Q: What is the target?

A: A putative PepSY-like beta-lactamase inhibitor from Leeuwenhoekiella, or possibly one domain of it.

Target: MKNVKLMLLGLTGITAVHAQDLTPDRVPQAIRASFQQNYAQATDVEWEQEYPGYSVAFEVDRMDHEIWYDKSGAILKSEQELTVDELPQGVHDALLKAHKDFTIEEVEKLDIKGKITYTVELEKGWFQEREVVVDATGKILSDLED

Q: Which site does this antibody Fv face? It starts as: VH: EVQLQESGAELMKPGASVKISCKATGYSYISFVTEWIKQRPGHSLEWIGEINTGDGETYYNEKVKGKVTFTADASSNTAYMQLSSLTSEDSAVYYCARRGYLRQYWGQGTTLTVSS VL: DIELTQSPATLSVTPGDSVSLSCRASQSVSNKLHWYQQKSHESPRLLIKYVSSLLSGIPSRFSGSGSGTDFTLSINSVETEDFGVYFCQQTYSENVTFGGGTKLDIK

Predicted complex (target, then binder):
């Protein structure tokens, strides 16, 4: 993982029941084919077995991604790092209205079967940090001092 | 491009006061917070504190409490640091810094020399 | 205050050598440890934030590792533009502190 802080924003590092590094040929062909079709330019690809299926962590253009598949190859959830510019304008505006003196440092998008949330790291100066979870409409769901 | 312009070098006598400025120019996203850093010749960097030019909130290194005062002029996007009761220990280069999108910006440094 | 102790104070190397610079904190700073480079007569430049995240434009020969109290900046195959002084910085506490620096010199 290249960004330890982003790994903490939207991931629980404690979901490691049966998490194992797998060689690609130990992943069902239907899942590998779907992944390759949609993410042909992925690099640093790492597969894990994660009950009830499989997960893959990878990069596209230096942005971290992770996808969780069930055994049939359907996507259970996906996470990806975004640039600040990729944050929807309404979400961006809501964050800065709530925290006008902060800067948006890191953005992670979580998609659970079409339900989208953003986990955003905000900083003010060198030592003040906040982690904000916000939905696609700009509604703040969580706002914690980090 | 954002640039932080600091005021020029100062030669001061012990016991005097001096005010160093840091003006942000350029058109890009930049934090409201200005950091101040001291570096004595041959020494490391020493964080002095910070000022938020938006609301005036300040944080000071405890070691400089009573010696340093931060102020700001939001209309000119300028932060100020005043040092009082100068001693030879205050002779240093003083930097300002601000966070921007994807990088930090630093002033060029203001050299302060305190000698009798 | 959180004290950061850097070692060695000076490291003399030939271009092409690989080096590691140490920073130790007097208490845990979590991952809020950053690395700066300062060349002669220049302002400091942030290289790495949060232990291991390289800023845009910083060469991939730089890397950072560690956690808690022990941190390392590594330079794989030093180039002539890398000579200068390297500082670690913690932003875990409200009283930000820097290490004493490691000077990377040409042998």
């Amino acid at each position: 993982m290249k960004n330890v802080k982003l790994m903490l924003l939207g991931l629980t590092g404690i979901t490691a029941v049966h998490a194992q590094d797998l060689t690609p040929d130990r992943v069902p062909q239907a899942i590998r084919a779907s992944f390759q079709q949609n993410y042909a330019q992925a690099t640093d690809v790492e597969w894990e077995q994660e009950y009830p299926g499989y997960s893959v962590a990878f990069e596209v253009d230096r942005m971290d991604h992770e996808i969780w598949y069930d055994k049939s190859g359907a996507i259970l959830k996906s996470e990806q790092e975004l640039t600040v510019d990729e944050l929807p304008q309404g979400v961006h505006d809501a964050l800065l209205k709530a925290h006008k003196d902060f800067t948006i440092e890191e953005v992670e998008k979580l998609d659970i079967k079409g339900k989208i949330t953003y986990t955003v790291e905000l900083e003010k100066g060198w030592f003040q940090e906040r982690e904000v979870v916000v939905d696609a409409t700009g509604k703040i769901l969580s706002d914690l001092e980090d | 491009e954002v640039q932080l312009q600091e005021s020029g070098a100062e030669l001061m006598k012990p016991g005097a006061s001096v005010k160093i400025s840091c003006k942000a120019t350029g058109y890009s996203y930049i934090s409201f917070v200005t950091e101040w850093i001291k570096q004595r010749p041959g020494h490391s960097l020493e964080w002095i504190g910070e000022i938020n030019t938006g609301d005036g909130e300040t944080y000071y290194n405890e070691k400089v409490k009573g010696k340093v005062t931060f102020t700001a002029d939001a209309s000119s996007n300028t932060a100020y640091m005043q040092l009082s009761s100068l001693t030879s220990e205050d002779s240093a280069v003083y930097y300002c810094a601000r966070r921007g999108y994807l990088r930090q910006y630093w002033g060029q440094g203001t050299t302060l020399t305190v000698s009798s | 205050d959180i004290e950061l102790t850097q070692s060695p104070a000076t490291l003399s190397v030939t271009p092409g050598d690989s080096v590691s610079l140490s920073c130790r904190a007097s208490q845990s700073v979590s991952n809020k440890l950053h690395w700066y480079q300062q060349k002669s007569h220049e302002s400091p430049r942030l290289l790495i934030k949060y232990v291991s995240s390289l800023l845009s434009g910083i060469p991939s020969r730089f890397s950072g590792s560690g956690s808690g109290t022990d941190f390392t900046l590594s330079i794989n195959s030093v180039e002539t533009e890398d000579f200068g002084v390297y500082f670690c910085q913690q932003t875990y506490s409200e009283n930000v502190t820097f290490g004493g620096g490691t000077k990377l010199d040409i042998k």

A: Mainly target Asp101 to Glu105 and Glu123 to Glu129, strands and loops mixing charged and aromatic side chains. Numbering is sequential along each chain. All structures and binding outcomes here are computed, not measured.

Q: Should light K32H with light S52T be considered a predicted gain of binding?

A: No, predicted binding is about neutral, and the incumbent stays. In CDR-L1, His32 only grazes target Val4 and Glu129, giving up Lys32's salt bridge to the latter. Position 52 has no steady contact either way. That bridge may be dispensable.

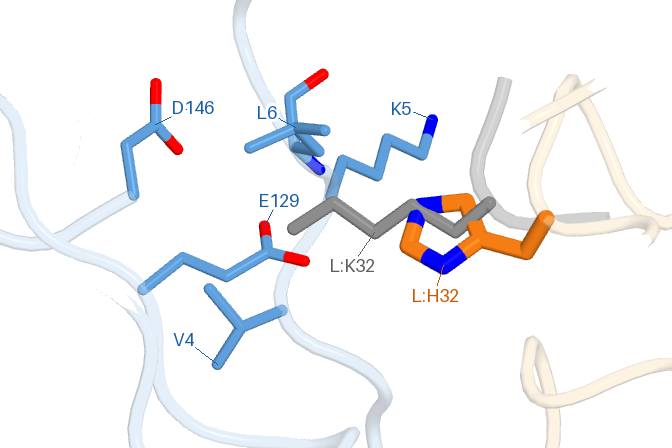
Light K32H near target Val4 and Glu129, with the old side chain gray, the new orange and target residues blue. Each close-up shows one of several predicted models, with close polar atoms joined by dashes; a bond that most other predictions lack is treated as absent in the text.

Q: Verdict on heavy Y29S with light S53R?

A: Predicted detrimental, with no reliable placement on the target. Tyr29 in CDR-H1 rests against target Thr103 and hydrogen-bonds to the Phe102 backbone, a reach serine probably lacks. Light Ser53 has no steady contact, but arginine there could also be responsible.

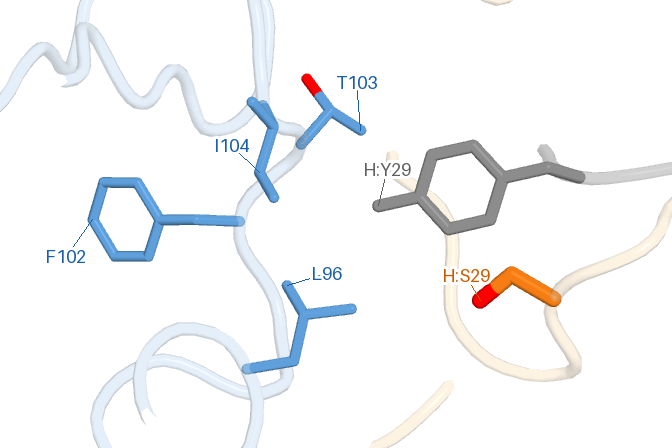
Heavy Y29S with target Phe102 and Thr103.

Q: Would ordering heavy S31T, T34V and N52G together give me a better predicted binder?

A: Yes, a far better one, which becomes the incumbent. Ser31 only brushes target Thr103, whereas Thr31 hydrogen-bonds to Asp101. Gly52 gives up Asn52's bond to Asp101, but the backbones of heavy Phe32, Gly54 and Asp55 now bond to it. Glycine may make room for the carboxylate between CDR-H1 and CDR-H2, though no swap is isolated. Position 34 stays off the interface, and heavy Tyr29 loses its contacts.

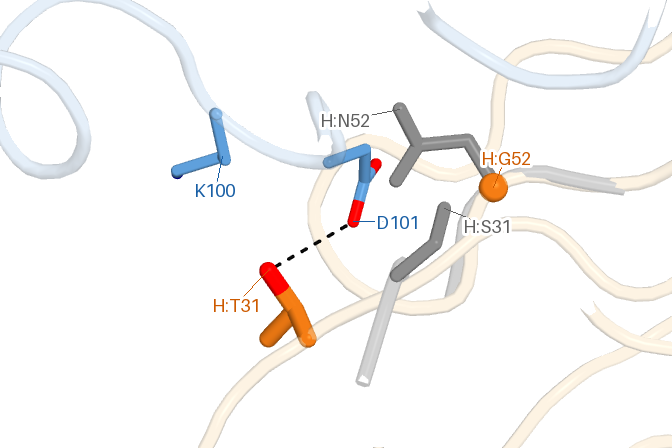
Heavy S31T and N52G with target Lys100 and Asp101.

Q: Is heavy E35P with heavy Y101H likely to harm binding?

A: Yes, likely very harmful, and no dependable pose emerges. Glu35 touches target Trp126 and bonds to its backbone, while Tyr101 in CDR-H3 lies against Val84. Proline cannot make that bond and may distort its strand; histidine offers less hydrophobic surface.

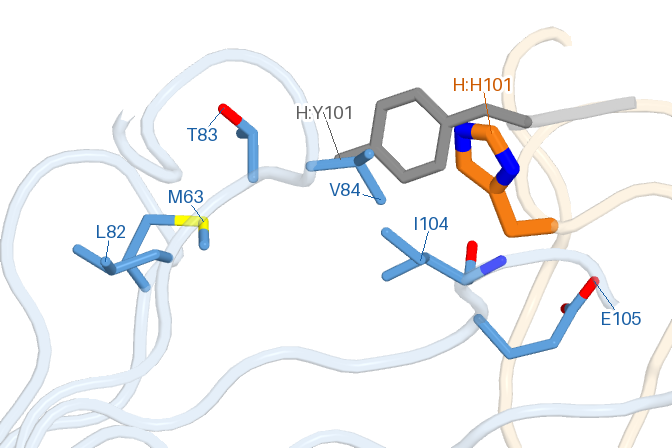
Heavy Y101H near target Val84, Ile104 and Glu105.

Q: How would you classify predicted binding after light K32Y, V51W and T91M?

A: Sharply decreased, without a trustworthy pose. Lys32 pairs with target Glu129, Val51 has no steady contact, and Thr91 in CDR-L3 touches Trp126 and bonds to its backbone. Since the first step tolerates losing the Lys32 bridge, crowding by these bulkier residues seems a likelier cause.

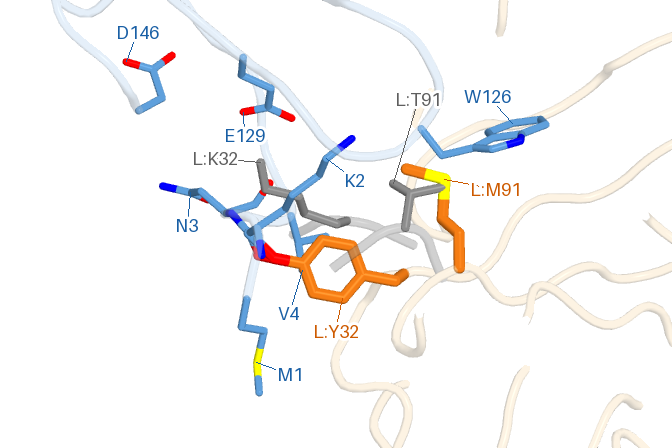
Light K32Y and T91M near target Trp126 and Glu129.

Q: Should heavy T31S with heavy F32R count as a predicted gain of binding?

A: Yes, it gains predicted binding and takes over as incumbent. Position 31 trades its hydrogen bond to target Asp101 for one to Thr103. Phe32's backbone bond to Asp101 gives way to Arg32 lying along Lys100 and Asp101, where positive charge plausibly suits the aspartate. Heavy Tyr29 regains its contacts and reaches Leu96, although some heavy-chain contacts with Trp126 fade.

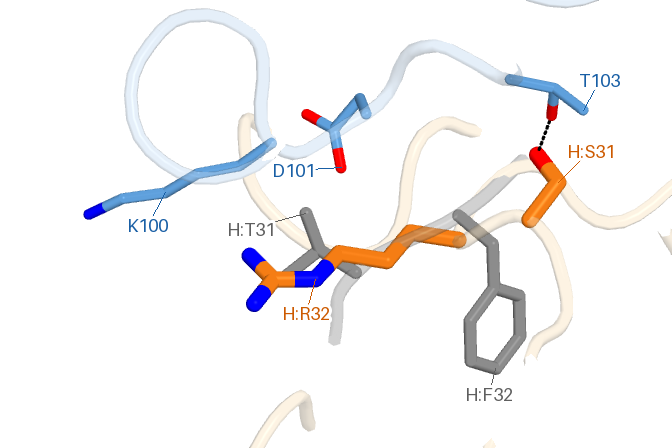
Heavy T31S and F32R with target Lys100, Asp101 and Thr103.

Q: Verdict on heavy G54R, heavy Y101W and light T91A?

A: Detrimental, by prediction. Arg54 loses glycine's backbone bond to target Asp101. Tyr101 covers Val84, Thr103 and Ile104 and bonds to His92, but tryptophan keeps only Thr103. Ala91 still meets Trp126 and adds Phe127, so the heavy swaps look more suspect.

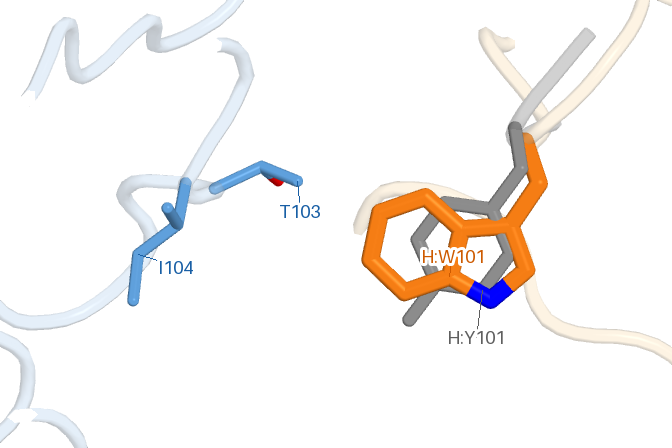
Heavy Y101W with target Thr103 and Ile104.

Q: Would ordering heavy R99F with heavy Y101V give me a better predicted binder?

A: No, a far worse one, in a shifted pose. Arg99 in CDR-H3 forms salt bridges with target Glu105 and Glu123, bonds to the Gly125 backbone and touches Trp126. Uncharged Phe99 retains only Trp126. Val101 loses all of tyrosine's steady contacts, probably through lack of reach.

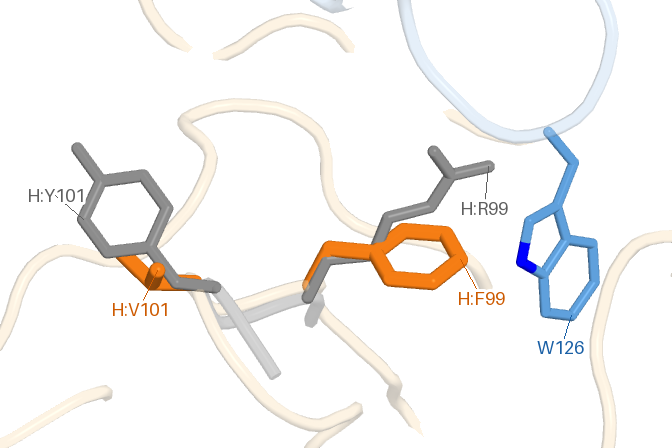
Heavy R99F and Y101V with target Trp126.

Q: Are heavy E35K, Y101F and Q104R together likely to harm binding?

A: Yes, likely severely, and the complex cannot be placed reliably. Glu35 and Gln104 only skim target Trp126 in the incumbent, so long, positive replacements may fit poorly between the antibody chains. Phe101 also lacks the hydroxyl for bonding to target His92.

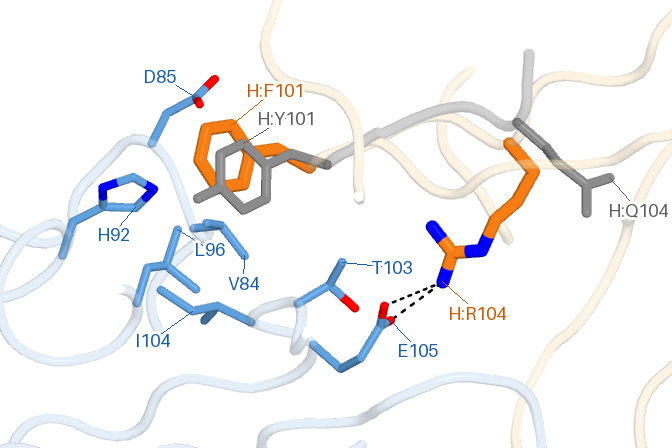
Heavy Y101F and Q104R near target Val84, His92 and Ile104.

Q: How would you classify predicted binding after heavy E35D, heavy Y101S and light Y50N?

A: Decreased. Asp35 sits more closely against target Trp126 than glutamate does, but little Ser101 loses tyrosine's patch around Val84. Asn50 in CDR-L2 gives up Tyr50's contact and hydrogen bond with Glu123. The costs cannot be separated here.

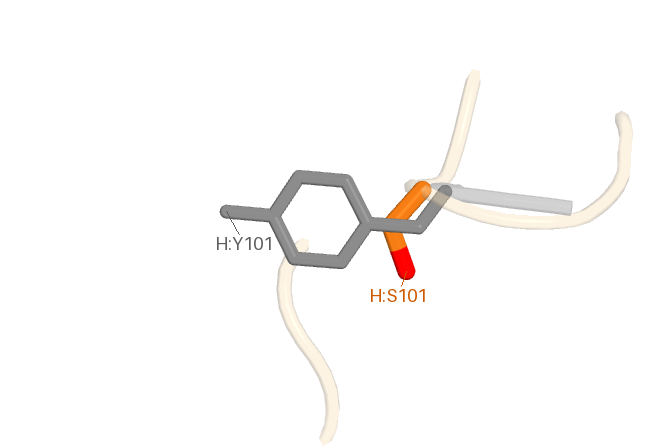
Heavy Y101S, with no target residue close enough to be drawn.

Q: Should heavy Y59D with light V96Y be considered a predicted gain of binding?

A: No, predicted binding falls steeply, leaving no credible pose. Heavy Tyr59 and light Val96 both touch target Phe127, and Tyr59 bonds to Gln128. Aspartate is a poor partner for a hydrophobic ring, and tyrosine at 96 may crowd it.

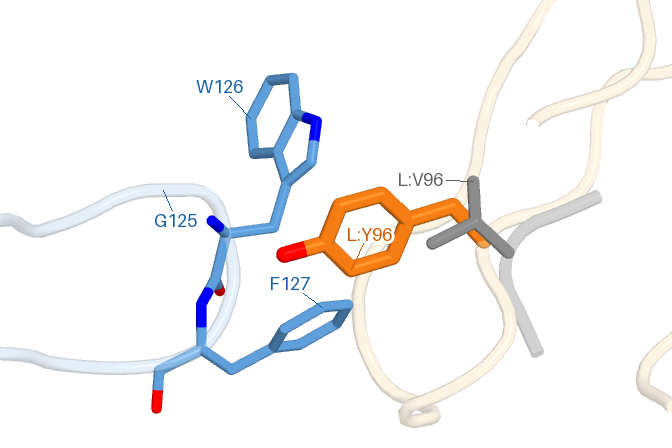
Light V96Y with target Gly125, Trp126 and Phe127.

Q: Verdict on heavy E50M with heavy D55Y?

A: Predicted strongly detrimental, with no settled pose. In CDR-H2, Glu50 touches target Gly125 and Phe127 and bonds to the Trp126 backbone. Asp55 pairs with Lys124 and bonds through its backbone to Asp101, despite their like charges. Losing both carboxylates may outweigh any relief of that repulsion.

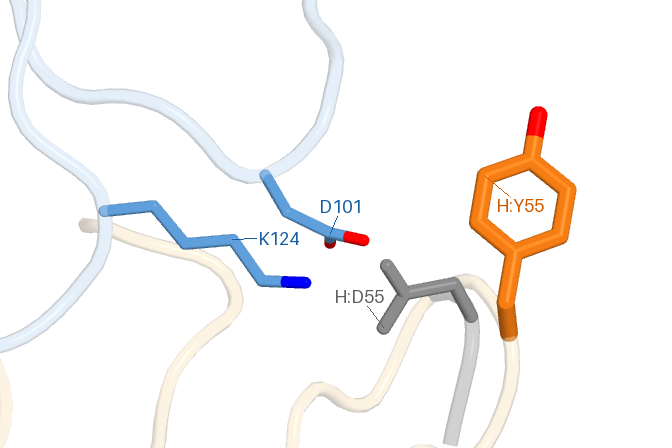
Heavy D55Y with target Asp101 and Lys124.

Q: Would ordering heavy S31P with light Y50N give me a better predicted binder?

A: Yes, a better one, now the incumbent. Pro31 drops serine's bond to target Thr103, and Asn50 only grazes Glu123, which Tyr50 bonds to. Light Lys49 now pairs with Glu123, as heavy Arg99 lets go, and touches Trp126. Heavy Tyr29 loosens. Asparagine may clear room for Lys49, or proline may stiffen CDR-H1. Y50N also appears in an earlier losing step, so its own value is uncertain.

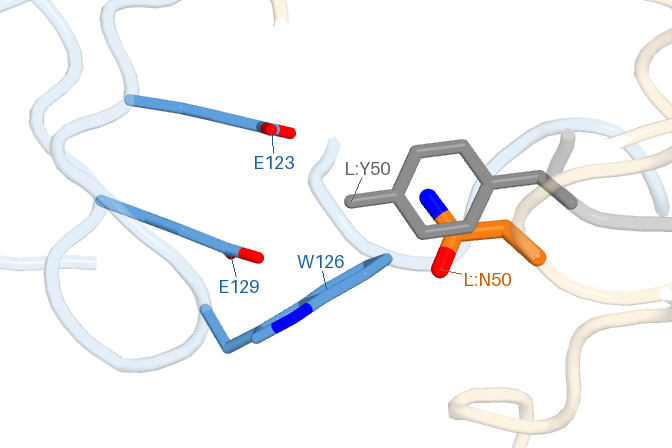
Light Y50N with target Glu123, Trp126 and Glu129.

Q: Are heavy Y29V, heavy E57H and light N31H likely to harm binding?

A: Yes, likely badly. Glu57 in CDR-H2 forms a salt bridge with target Lys124 and bonds to Gln128, while His57 merely leans on Lys124. Val29 loses only a faint touch on Phe102, and light position 31 makes no steady contact either way. The lost acid is the likeliest cause.

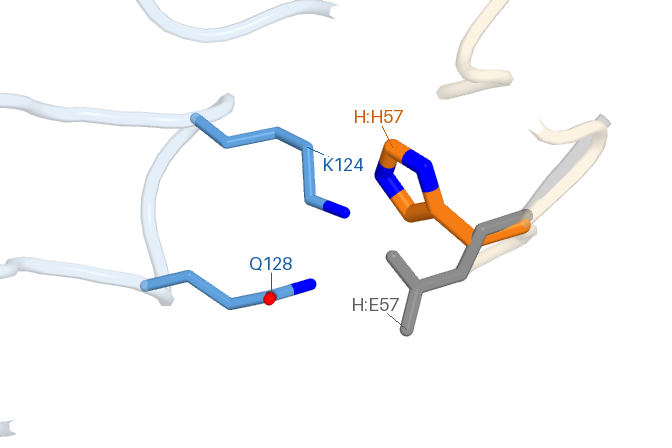
Heavy E57H with target Lys124 and Gln128.

Q: How would you classify predicted binding after heavy R32Y with heavy R99Q?

A: Decreased. Arg32 forms a salt bridge with target Asp101 in this incumbent, whereas Tyr32 offers only a backbone bond. Arg99 lies against Trp126, which Gln99 scarcely reaches. Removing positive charge beside an acidic surface plausibly hurts.

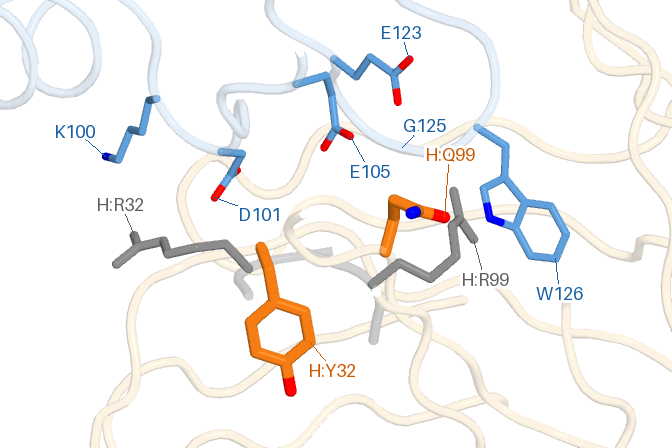
Heavy R32Y and R99Q near target Asp101, Glu123 and Trp126.

Q: Should heavy R99K with light T91V count as a predicted gain of binding?

A: No, it loses predicted binding. Both positions keep touching target Trp126, while Lys99 adds a salt bridge to Glu123 and Val91 reaches Phe127. These gains do not explain the decline, though heavy Glu50 loses its hold on Gly125 and the Trp126 backbone.

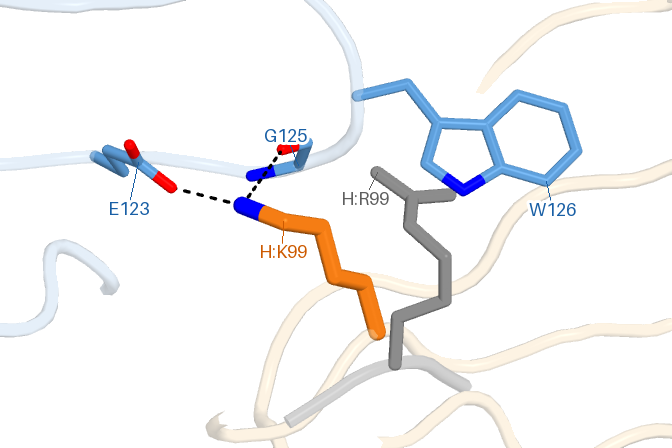
Heavy R99K with target Glu123, Gly125 and Trp126.

Q: Verdict on heavy R99F, heavy Y101Q and light K49N?

A: Very detrimental, by prediction. Phe99 still meets target Trp126, but Gln101 exchanges tyrosine's contacts with Val84 and Glu105 for a backbone bond to Glu105. In the light framework, Asn49 loses Lys49's salt bridges to Glu105 and Glu123 and its Trp126 contact. Neither 49 nor 99 now counters those acids, a plausible cause.

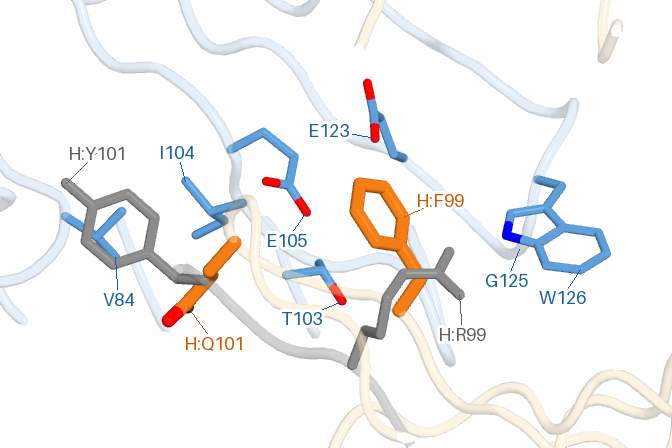
Heavy R99F and Y101Q near target Val84, Glu105 and Trp126.

Q: Which design comes out best overall?

A: The one carrying heavy S31P, F32R, T34V and N52G with light Y50N. It is predicted to bind far better than the start, with moderate confidence in its interface.

Final design: VH: EVQLQESGAELMKPGASVKISCKATGYSYIPRVVEWIKQRPGHSLEWIGEIGTGDGETYYNEKVKGKVTFTADASSNTAYMQLSSLTSEDSAVYYCARRGYLRQYWGQGTTLTVSS VL: DIELTQSPATLSVTPGDSVSLSCRASQSVSNKLHWYQQKSHESPRLLIKNVSSLLSGIPSRFSGSGSGTDFTLSINSVETEDFGVYFCQQTYSENVTFGGGTKLDIK

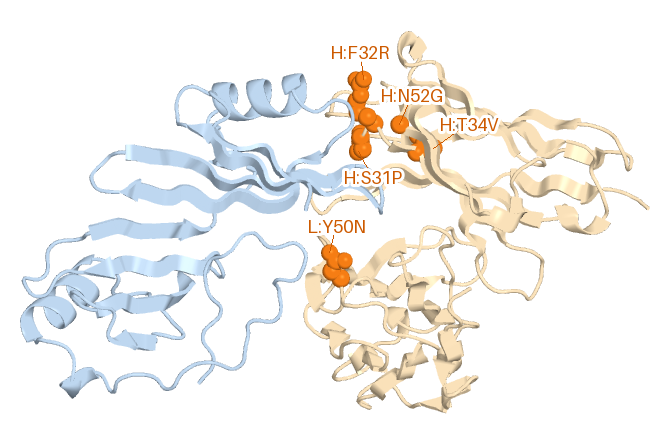
The final complex, with the target pale blue, the binder pale orange and side chains that differ from the start as orange spheres.

Q: What does this target want from a binder?

A: The predictions favor enclosing target Trp126 and Phe127 between the chains, using heavy Glu35, Trp47, Glu50, Tyr59 and Arg99 with light His34, Thr91 and Val96. They favor complementary charges around that core: heavy Arg32 for Asp101, light Lys49 for Glu105 and Glu123, and heavy Asp55 and Glu57 for Lys124. Glycines at heavy 52 and 54 appear to let the backbone approach Asp101, and heavy Tyr101 supplies a ring against Val84.

They disfavor extra bulk around the aromatic core, neutralizing the charges facing Asp101, Glu105, Glu123 or Lys124, and replacing heavy Glu35, Arg99 or Tyr101. Every step combines swaps, so these single-position preferences remain inferences.